The target is a PRC-barrel domain protein from Roseobacteraceae, possibly one domain of a longer chain.

Target sequence: MLIRLRDLQTLSVESTDGAHHQVADLLARRDGTDVTHVATRLRRWFEGQGCAIRAAAFGAPDLSANVWPAAISEAEAGDAGSDGPVAVLCAPDALPDPADVAAAEDGSALAYLSAAEGAPVTGADGEAAGTVLDLIVDTEKRRVAMIVVNSGPGGTAHQRVIPAEALSKIDWNAGDLHLSCDASQVGEAPDLHELGDRIEGHWYNRVLAYYGFG

Starting nanobody, numbered sequentially along the chain: QVQLQESGGGLVQAGGSLRLSCAASGGSSIIPEMGWFRQAPGKEREFVAASTISEIDTYYADSVRGRFTISRDNAKNTVYLEMNSLKPEDTAVYYCAAETLVRDRSGKLKWETFWGQGTQVTVSS

In silico complex, binder last:
Amino acid sequence: MLIRLRDLQTLSVESTDGAHHQVADLLARRDGTDVTHVATRLRRWFEGQGCAIRAAAFGAPDLSANVWPAAISEAEAGDAGSDGPVAVLCAPDALPDPADVAAAEDGSALAYLSAAEGAPVTGADGEAAGTVLDLIVDTEKRRVAMIVVNSGPGGTAHQRVIPAEALSKIDWNAGDLHLSCDASQVGEAPDLHELGDRIEGHWYNRVLAYYGFG
Amino acid sequence: QVQLQESGGGLVQAGGSLRLSCAASGGSSIIPEMGWFRQAPGKEREFVAASTISEIDTYYADSVRGRFTISRDNAKNTVYLEMNSLKPEDTAVYYCAAETLVRDRSGKLKWETFWGQGTQVTVSS
């Protein structure tokens, strides 16, 4: 399922015992598209801990019910650091530091995907292609599928989509994103408003074809 | 920086109703938790109600449960408090609160709470 990061961030985690955490963010490899963890907020009204939960525990999001099902209990979601098979790390009053989550896993650098908001996107020609407005996540493949950019100076209404295949350099945390194509190609790319409320596979294939990947 | 603007306060007779609104602006469009606190003269500020952005999780103080209803319009980043069966004891300044992630200078994401100016609710007997 292809879903906007902003829509995922509105979902409640549905655990196996009916308890709920709020989806806060996603962790990905800092220089790649692999989504590794869902960062959640434990329900503690105006004071709560943030937990990083392995993305493999999550099923298909249900936007009509505002939930993202996960194969964990509430206790497992909040009991990080030692015996939880899927909860990696929790932090008080914050999301876990990506470096600490990485250290608890394989040591590969991680970044929160929300850090990419507002990041400049640079074409292969060195010209500005726009700034990041949102990301589109493939929840089945657990990867960033596309980025959404504000294309054009001075606040044009266009929200252009760029497939992750067109990214030649990625640093989500530093906001350093480069394309394998020239910036001018983004200006005529498919617009997110053409997708309507759903991001279907045929729209994704149209995006890939426009950029020559399909 | 998140900015909160309350409206809808005023004077009402006991047993009456009011609807408070609070619109958020100036920050990320994602605000995971919004709610209401109140402070009567000479008393500590107290929790009233909160709602997560999913709206699945709502919570009420025992003193208002069954009389007050919190809701959100996420498209407008606005939270509402429907106050029914008002009592003189509900007289207070009502503060909107929003909690969201803020990146500090070191790059760490921390929960921060932002507050509105408050709106006066007065319930006459």
């Amino acid at each position: 399922m292809l879903i906007r990061l902003r829509d995922l961030q509105t979902l409640s985690v549905e655990s196996t015992d009916g308890a709920h955490h709020q989806v806060a963010d996603l962790l990905a490899r800092r220089d790649g598209t692999d989504v590794t963890h869902v960062a959640t907020r434990l329900r503690r009204w105006f004071e709560g801990q943030g937990c990083a939960i392995r993305a493999a525990a999550f099923g298909a999001p249900d936007l009509s019910a505002n939930v993202w099902p996960a194969a964990i209990s509430e206790a497992e979601a909040g009991d990080a650091g030692s015996d939880g098979p899927v909860a990696v790390l929790c932090a008080p009053d914050a999301l876990p530091d990506p470096a600490d989550v990485a250290a608890a896993e394989d040591g590969s650098a991680l970044a929160y995907l929300s850090a990419a908001e507002g990041a400049p996107v640079t074409g292969a020609d060195g010209e500005a292609a726009g700034t990041v407005l949102d990301l589109i996540v493939d929840t089945e493949k657990r990867r960033v599928a596309m980025i959404v950019v504000n294309s054009g100076p001075g606040g044009t209404a266009h929200q252009r989509v760029i497939p992750a295949e067109a990214l030649s350099k990625i640093d989500w945390n530093a906001g350093d994103l480069h394309l394998s194509c020239d910036a001018s190609q983004v200006g005529e790319a498919p617009d997110l408003h053409e997708l309507g409320d759903r991001i279907e596979g045929h729209w994704y294939n149209r995006v890939l074809a426009y950029y020559g990947f399909g | 920086q998140v900015q909160l603007q309350e409206s809808g306060g005023g004077l009402v007779q006991a047993g009456g109703s009011l609807r408070l609104s609070c619109a958020a602006s100036g920050g990320s469009s994602i605000i995971p938790e919004m709610g209401w606190f109140r402070q009567a003269p000479g008393k500590e500020r107290e929790f009233v109600a909160a709602s997560t952005i999913s709206e699945i999780d709502t919570y009420y103080a025992d003193s208002v449960r069954g009389r007050f209803t919190i809701s959100r319009d996420n498209a407008k980043n606005t939270v509402y408090l429907e106050m029914n069966s008002l009592k003189p004891e509900d007289t207070a300044v009502y503060y909107c609160a929003a909690e969201t992630l803020v990146r500090d200078r070191s790059g760490k994401l921390k929960w921060e709470t932002f507050w509105g100016q408050g709106t006066q609710v007065t319930v006459s007997s």

All structures and changes in binding described here are computed by a model, and none is measured.

The first variant is S54H, in CDR2 of the nanobody, where the serine rests against target S12 and its backbone hydrogen-bonds to target N66. It comes out far behind the starting design in the prediction. The model cannot settle on a binding position, so there are no new contacts to read, but an imidazole ring may be too large for this spot.

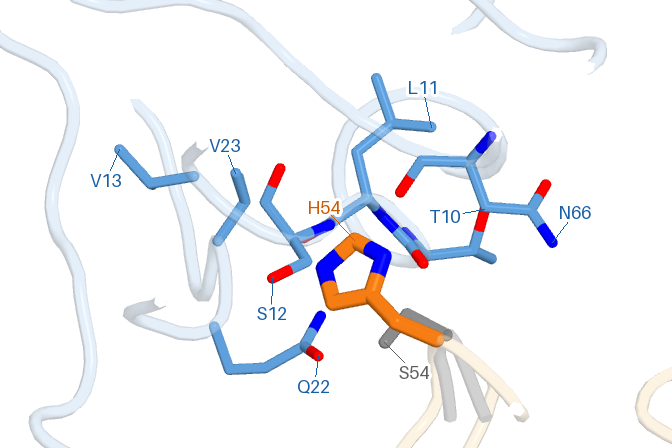
S54H laid onto the earlier pose near target S12 and N66, with the old side chain gray, the new one orange and target residues blue. Dashes in these pictures mark polar contacts in a single prediction; the text counts only contacts that most of the models share.

Also in CDR2, D57R replaces an aspartate that forms a salt bridge with target R43. The change is predicted to be strongly deleterious, and no reliable docking emerges. Reversing the charge probably turns attraction into repulsion on this arginine-rich stretch of the target.

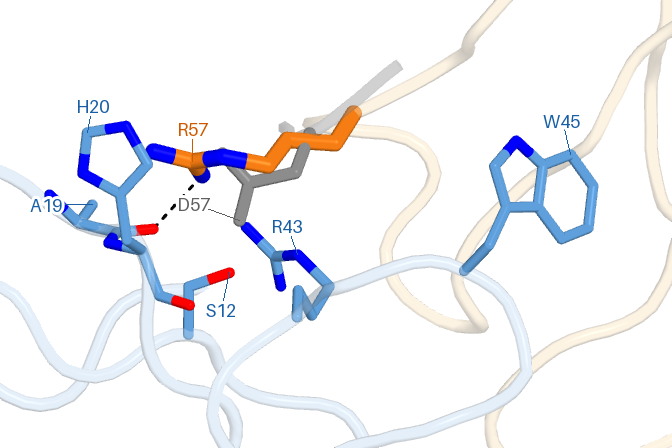
D57R with target H20, R43 and W45.

In CDR3, T113 lies against target F46, and T113V swaps its hydroxyl for a methyl group. The prediction is essentially unchanged. Valine keeps the F46 contact, while binder I53 picks up target Q22. The aromatic ring seems to accept either small branched side chain.

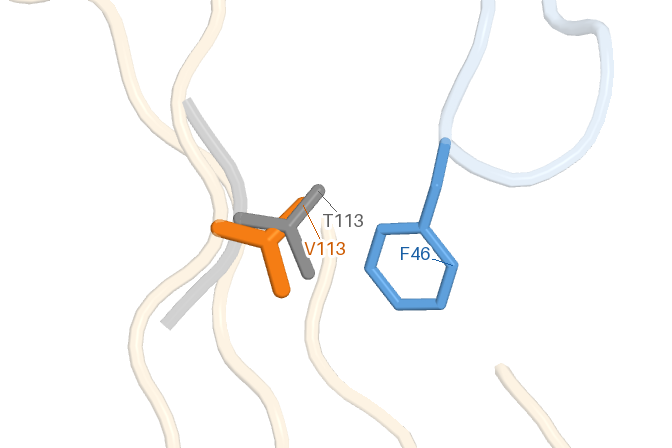
T113V beside target F46.

L109V shortens a CDR3 leucine that touches target L95 and Y112 and pairs with L95 through a backbone hydrogen bond. It is predicted to be neutral. Valine preserves all of this, and binder L101 now reaches target A24. The backbone pairing needs no particular side chain, and a smaller hydrophobe apparently covers the patch well enough.

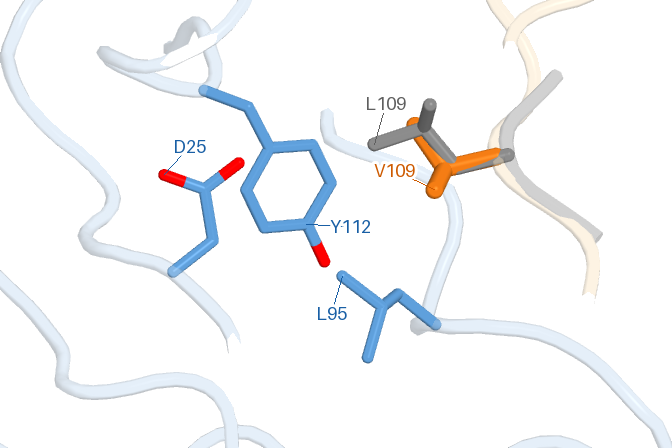
L109V with target D25, L95 and Y112.

S54R returns to the serine that sits by target S12 and N66. This variant falls far behind in the prediction, with no dependable placement on the target. Arginine and histidine differ in shape and basicity but are both much larger than serine, which suggests that space is the constraint.

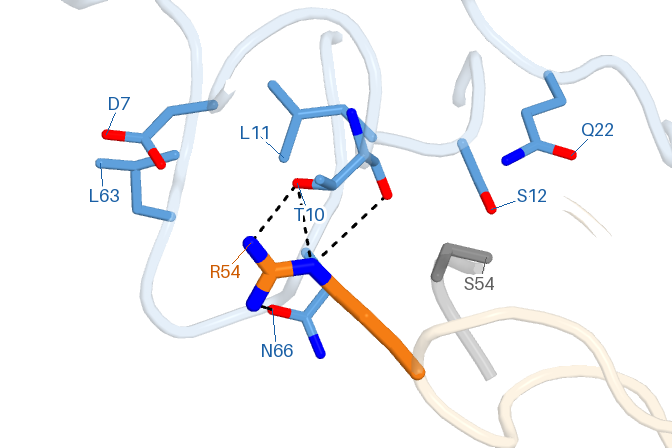
S54R with target T10, S12, Q22 and N66.

G35V adds a side chain to a CDR1 glycine that only grazes target F46. The predicted effect is severely deleterious, and the complex no longer takes a well-defined form. Glycine probably leaves room for F46 to nestle among binder E33, F37 and A97. Valine could fill that hollow or disturb the nanobody's own fold.

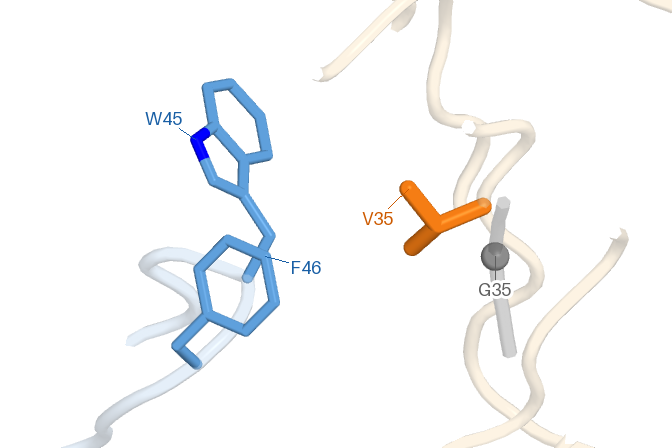
G35V next to target W45 and F46.

S28G removes the side chain of a CDR1 serine that has no consistent partner on the target. It comes out level in the prediction. Glycine makes no lasting contact either, as fits a position peripheral to the interface.

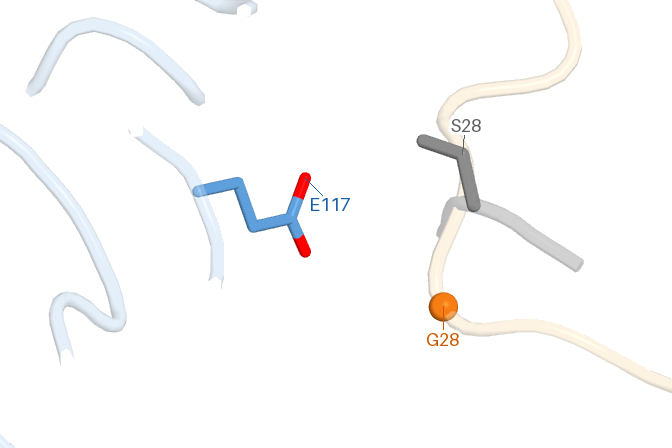
S28G with target E117.

A50T enlarges a CDR2 alanine that lies against target W45, and is predicted to make little difference. Threonine only brushes W45 and F46, while binder I53 gains target Q22 and binder W111 gains target A24. A small adjustment of the interface may absorb the extra bulk.

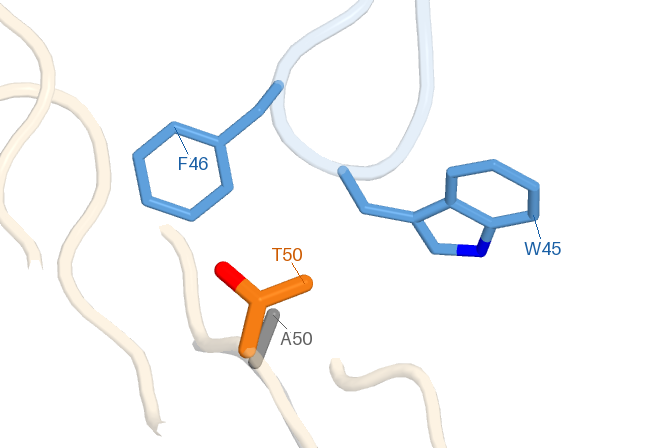
A50T beside target W45 and F46.

The CDR2 isoleucine replaced in I53T contacts target T10. This variant comes out behind in the prediction, and its position on the target is uncertain. Threonine keeps the branching but is shorter and more polar, so the lost hydrophobic surface is a plausible cause.

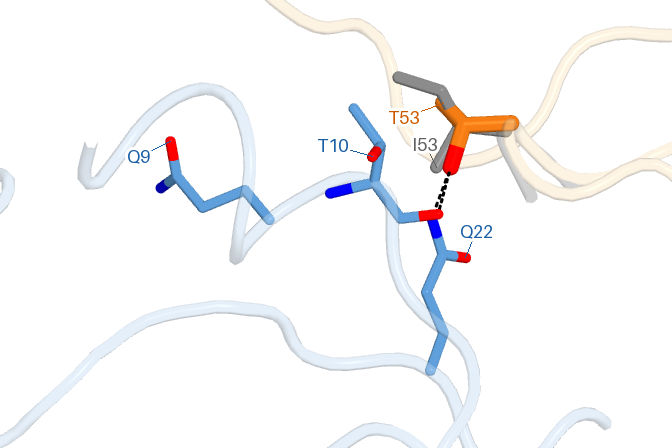
I53T with target Q9, T10 and Q22.

E55L puts leucine in place of a CDR2 glutamate that makes no persistent contact with the target. It is predicted to be beneficial and becomes the working design. Leucine also stays clear of the target, though binder E33 gains a contact with target R44. The contacts do not really explain the gain, which might come from removing a charge or changing the loop's preferred shape.

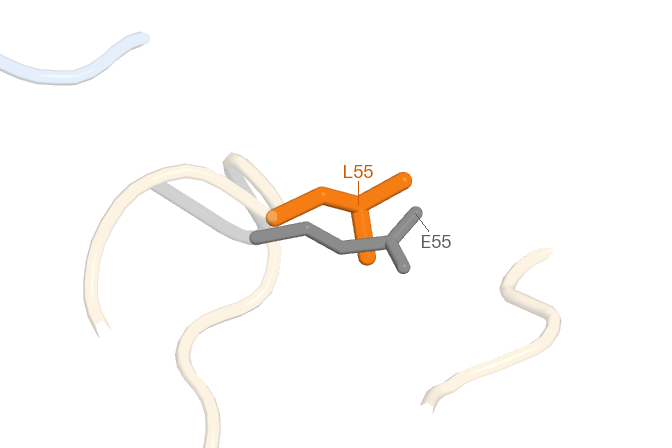
E55L, with no target residue close enough to be drawn.

S54H is now tried with L55 beside it, again replacing the serine that meets target S12 and N66. It lands far behind the working design in the prediction. Once more the model finds no convincing arrangement, so the neighboring leucine does not appear to make room for a ring.

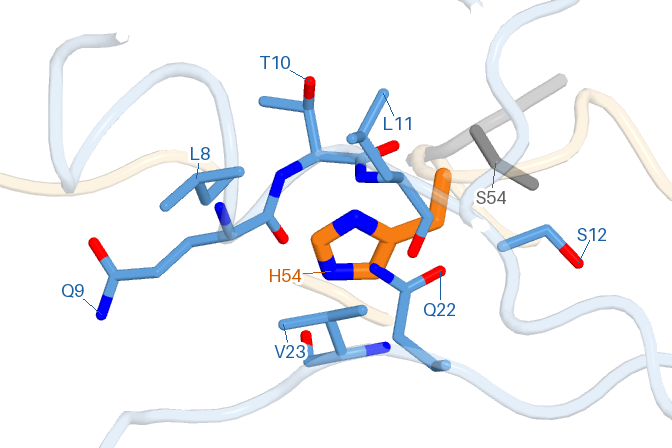
S54H laid onto the earlier pose near target T10, S12 and Q22.

D57G removes the aspartate side chain, which in the working design forms its salt bridge with target R44. The replacement is predicted to be deleterious. Glycine makes only a glancing contact with R43. Binder E33 loses its contact with R44 and its hydrogen bond to the W45 backbone, and binder I56 leaves H20. New contacts from binder T52, I53 and W111, to target R43, Q22 and the G48 backbone respectively, apparently do not compensate. Together with D57R, this suggests that an acid suits the position, with charge reversal costing more than removal.

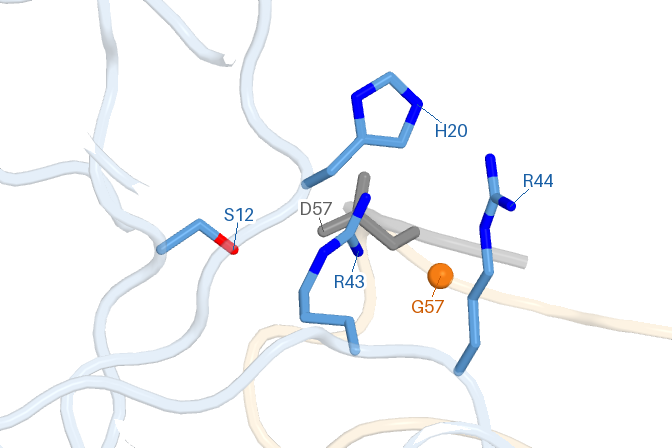
D57G with target H20, R43 and R44.

W111F trims a CDR3 tryptophan that touches target A24, R41, D93 and A94 and forms a backbone hydrogen bond with D93. It comes out ahead in the prediction and is carried forward with E55L. Phenylalanine keeps the hydrogen bond and the contacts with R41, D93 and A94, and trades A24 for L95. Binder E33 loses its salt bridge to R41. The smaller ring may fit this site more comfortably, although the contacts alone do not establish why it is favored.

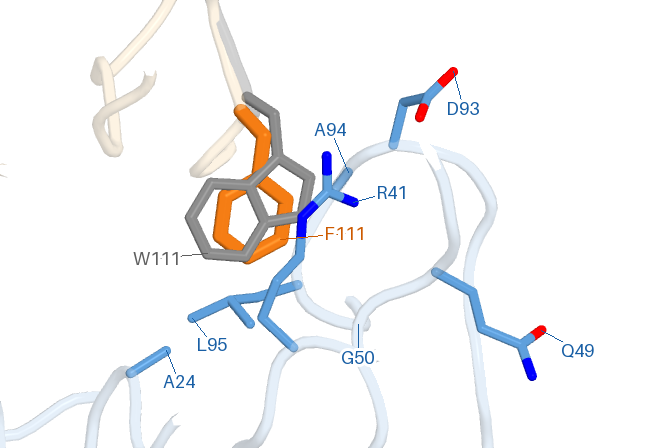
W111F among target A24, R41, D93, A94 and L95.

L101F introduces a ring at a CDR3 leucine that leans on target L95. In the prediction it trails the working design. Phenylalanine contacts target A24 instead of L95, binder K110 loses target A94, and binder E99 gains a contact with target R41. The bulkier residue may loosen CDR3 from the target's D93 to L95 loop.

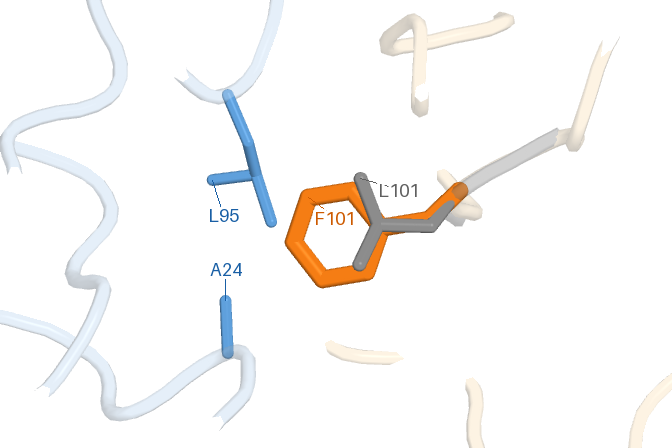
L101F with target A24 and L95.

R103N replaces a CDR3 arginine that only skims target A115 and N173. Its predicted effect is neutral, so it is not kept. Asparagine has no regular target partner. Elsewhere, binder K108 forms a salt bridge with target D97 and binder I30 contacts target R6, while binder K110 loses target A94. The arginine seems to contribute little, or these shifts offset its loss.

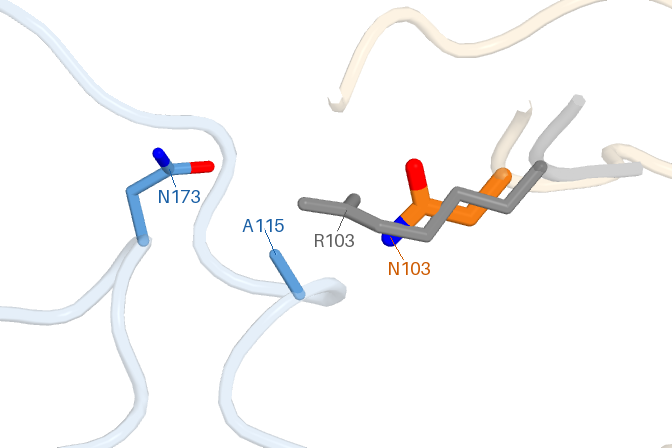
R103N with target A115 and N173.

The best design overall is E55L+W111F, which comes out far ahead of the start in the prediction, with moderate confidence in its modelled interface.

Final sequence: QVQLQESGGGLVQAGGSLRLSCAASGGSSIIPEMGWFRQAPGKEREFVAASTISLIDTYYADSVRGRFTISRDNAKNTVYLEMNSLKPEDTAVYYCAAETLVRDRSGKLKFETFWGQGTQVTVSS

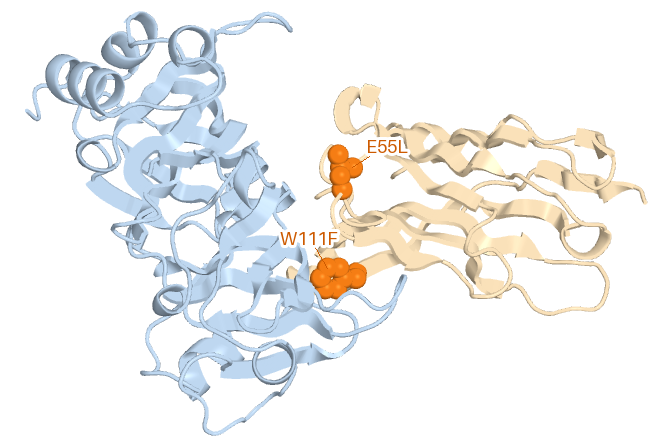
The final complex, with the target pale blue, the binder pale orange and the replaced side chains L55 and F111 as orange spheres.

For this target, the predictions favor a binder that cradles W45 and F46. In the final model, binder E33, F37, A97, E99 and T113 surround F46, while E33 and F47 meet W45. Glycine at binder position 35 is much preferred to valine, whereas valine at 113 and threonine at 50 are tolerated.

The target's nearby arginines appear to call for acids. Binder E99 pairs with R41, and E33 with R43. Aspartate at binder position 57 is favored over glycine and especially arginine, although its partner varies between models and in the final one it contacts only target H20. Elsewhere in CDR2, the predictions favor hydrophobic I53 against target T10, small S54 by target S12 and N66, and leucine over glutamate at 55, for reasons that remain unclear.

CDR3 holds the target's D93 to L95 loop through backbone hydrogen bonds from binder positions 109 and 111. Moderately sized hydrophobes do best here: leucine or valine at 109, phenylalanine over tryptophan at 111, and leucine over phenylalanine at 101. Binder positions 28 and 103 tolerate the replacements tried. What the predictions most strongly disfavor is added bulk at 35 or 54 and a positive charge at 57.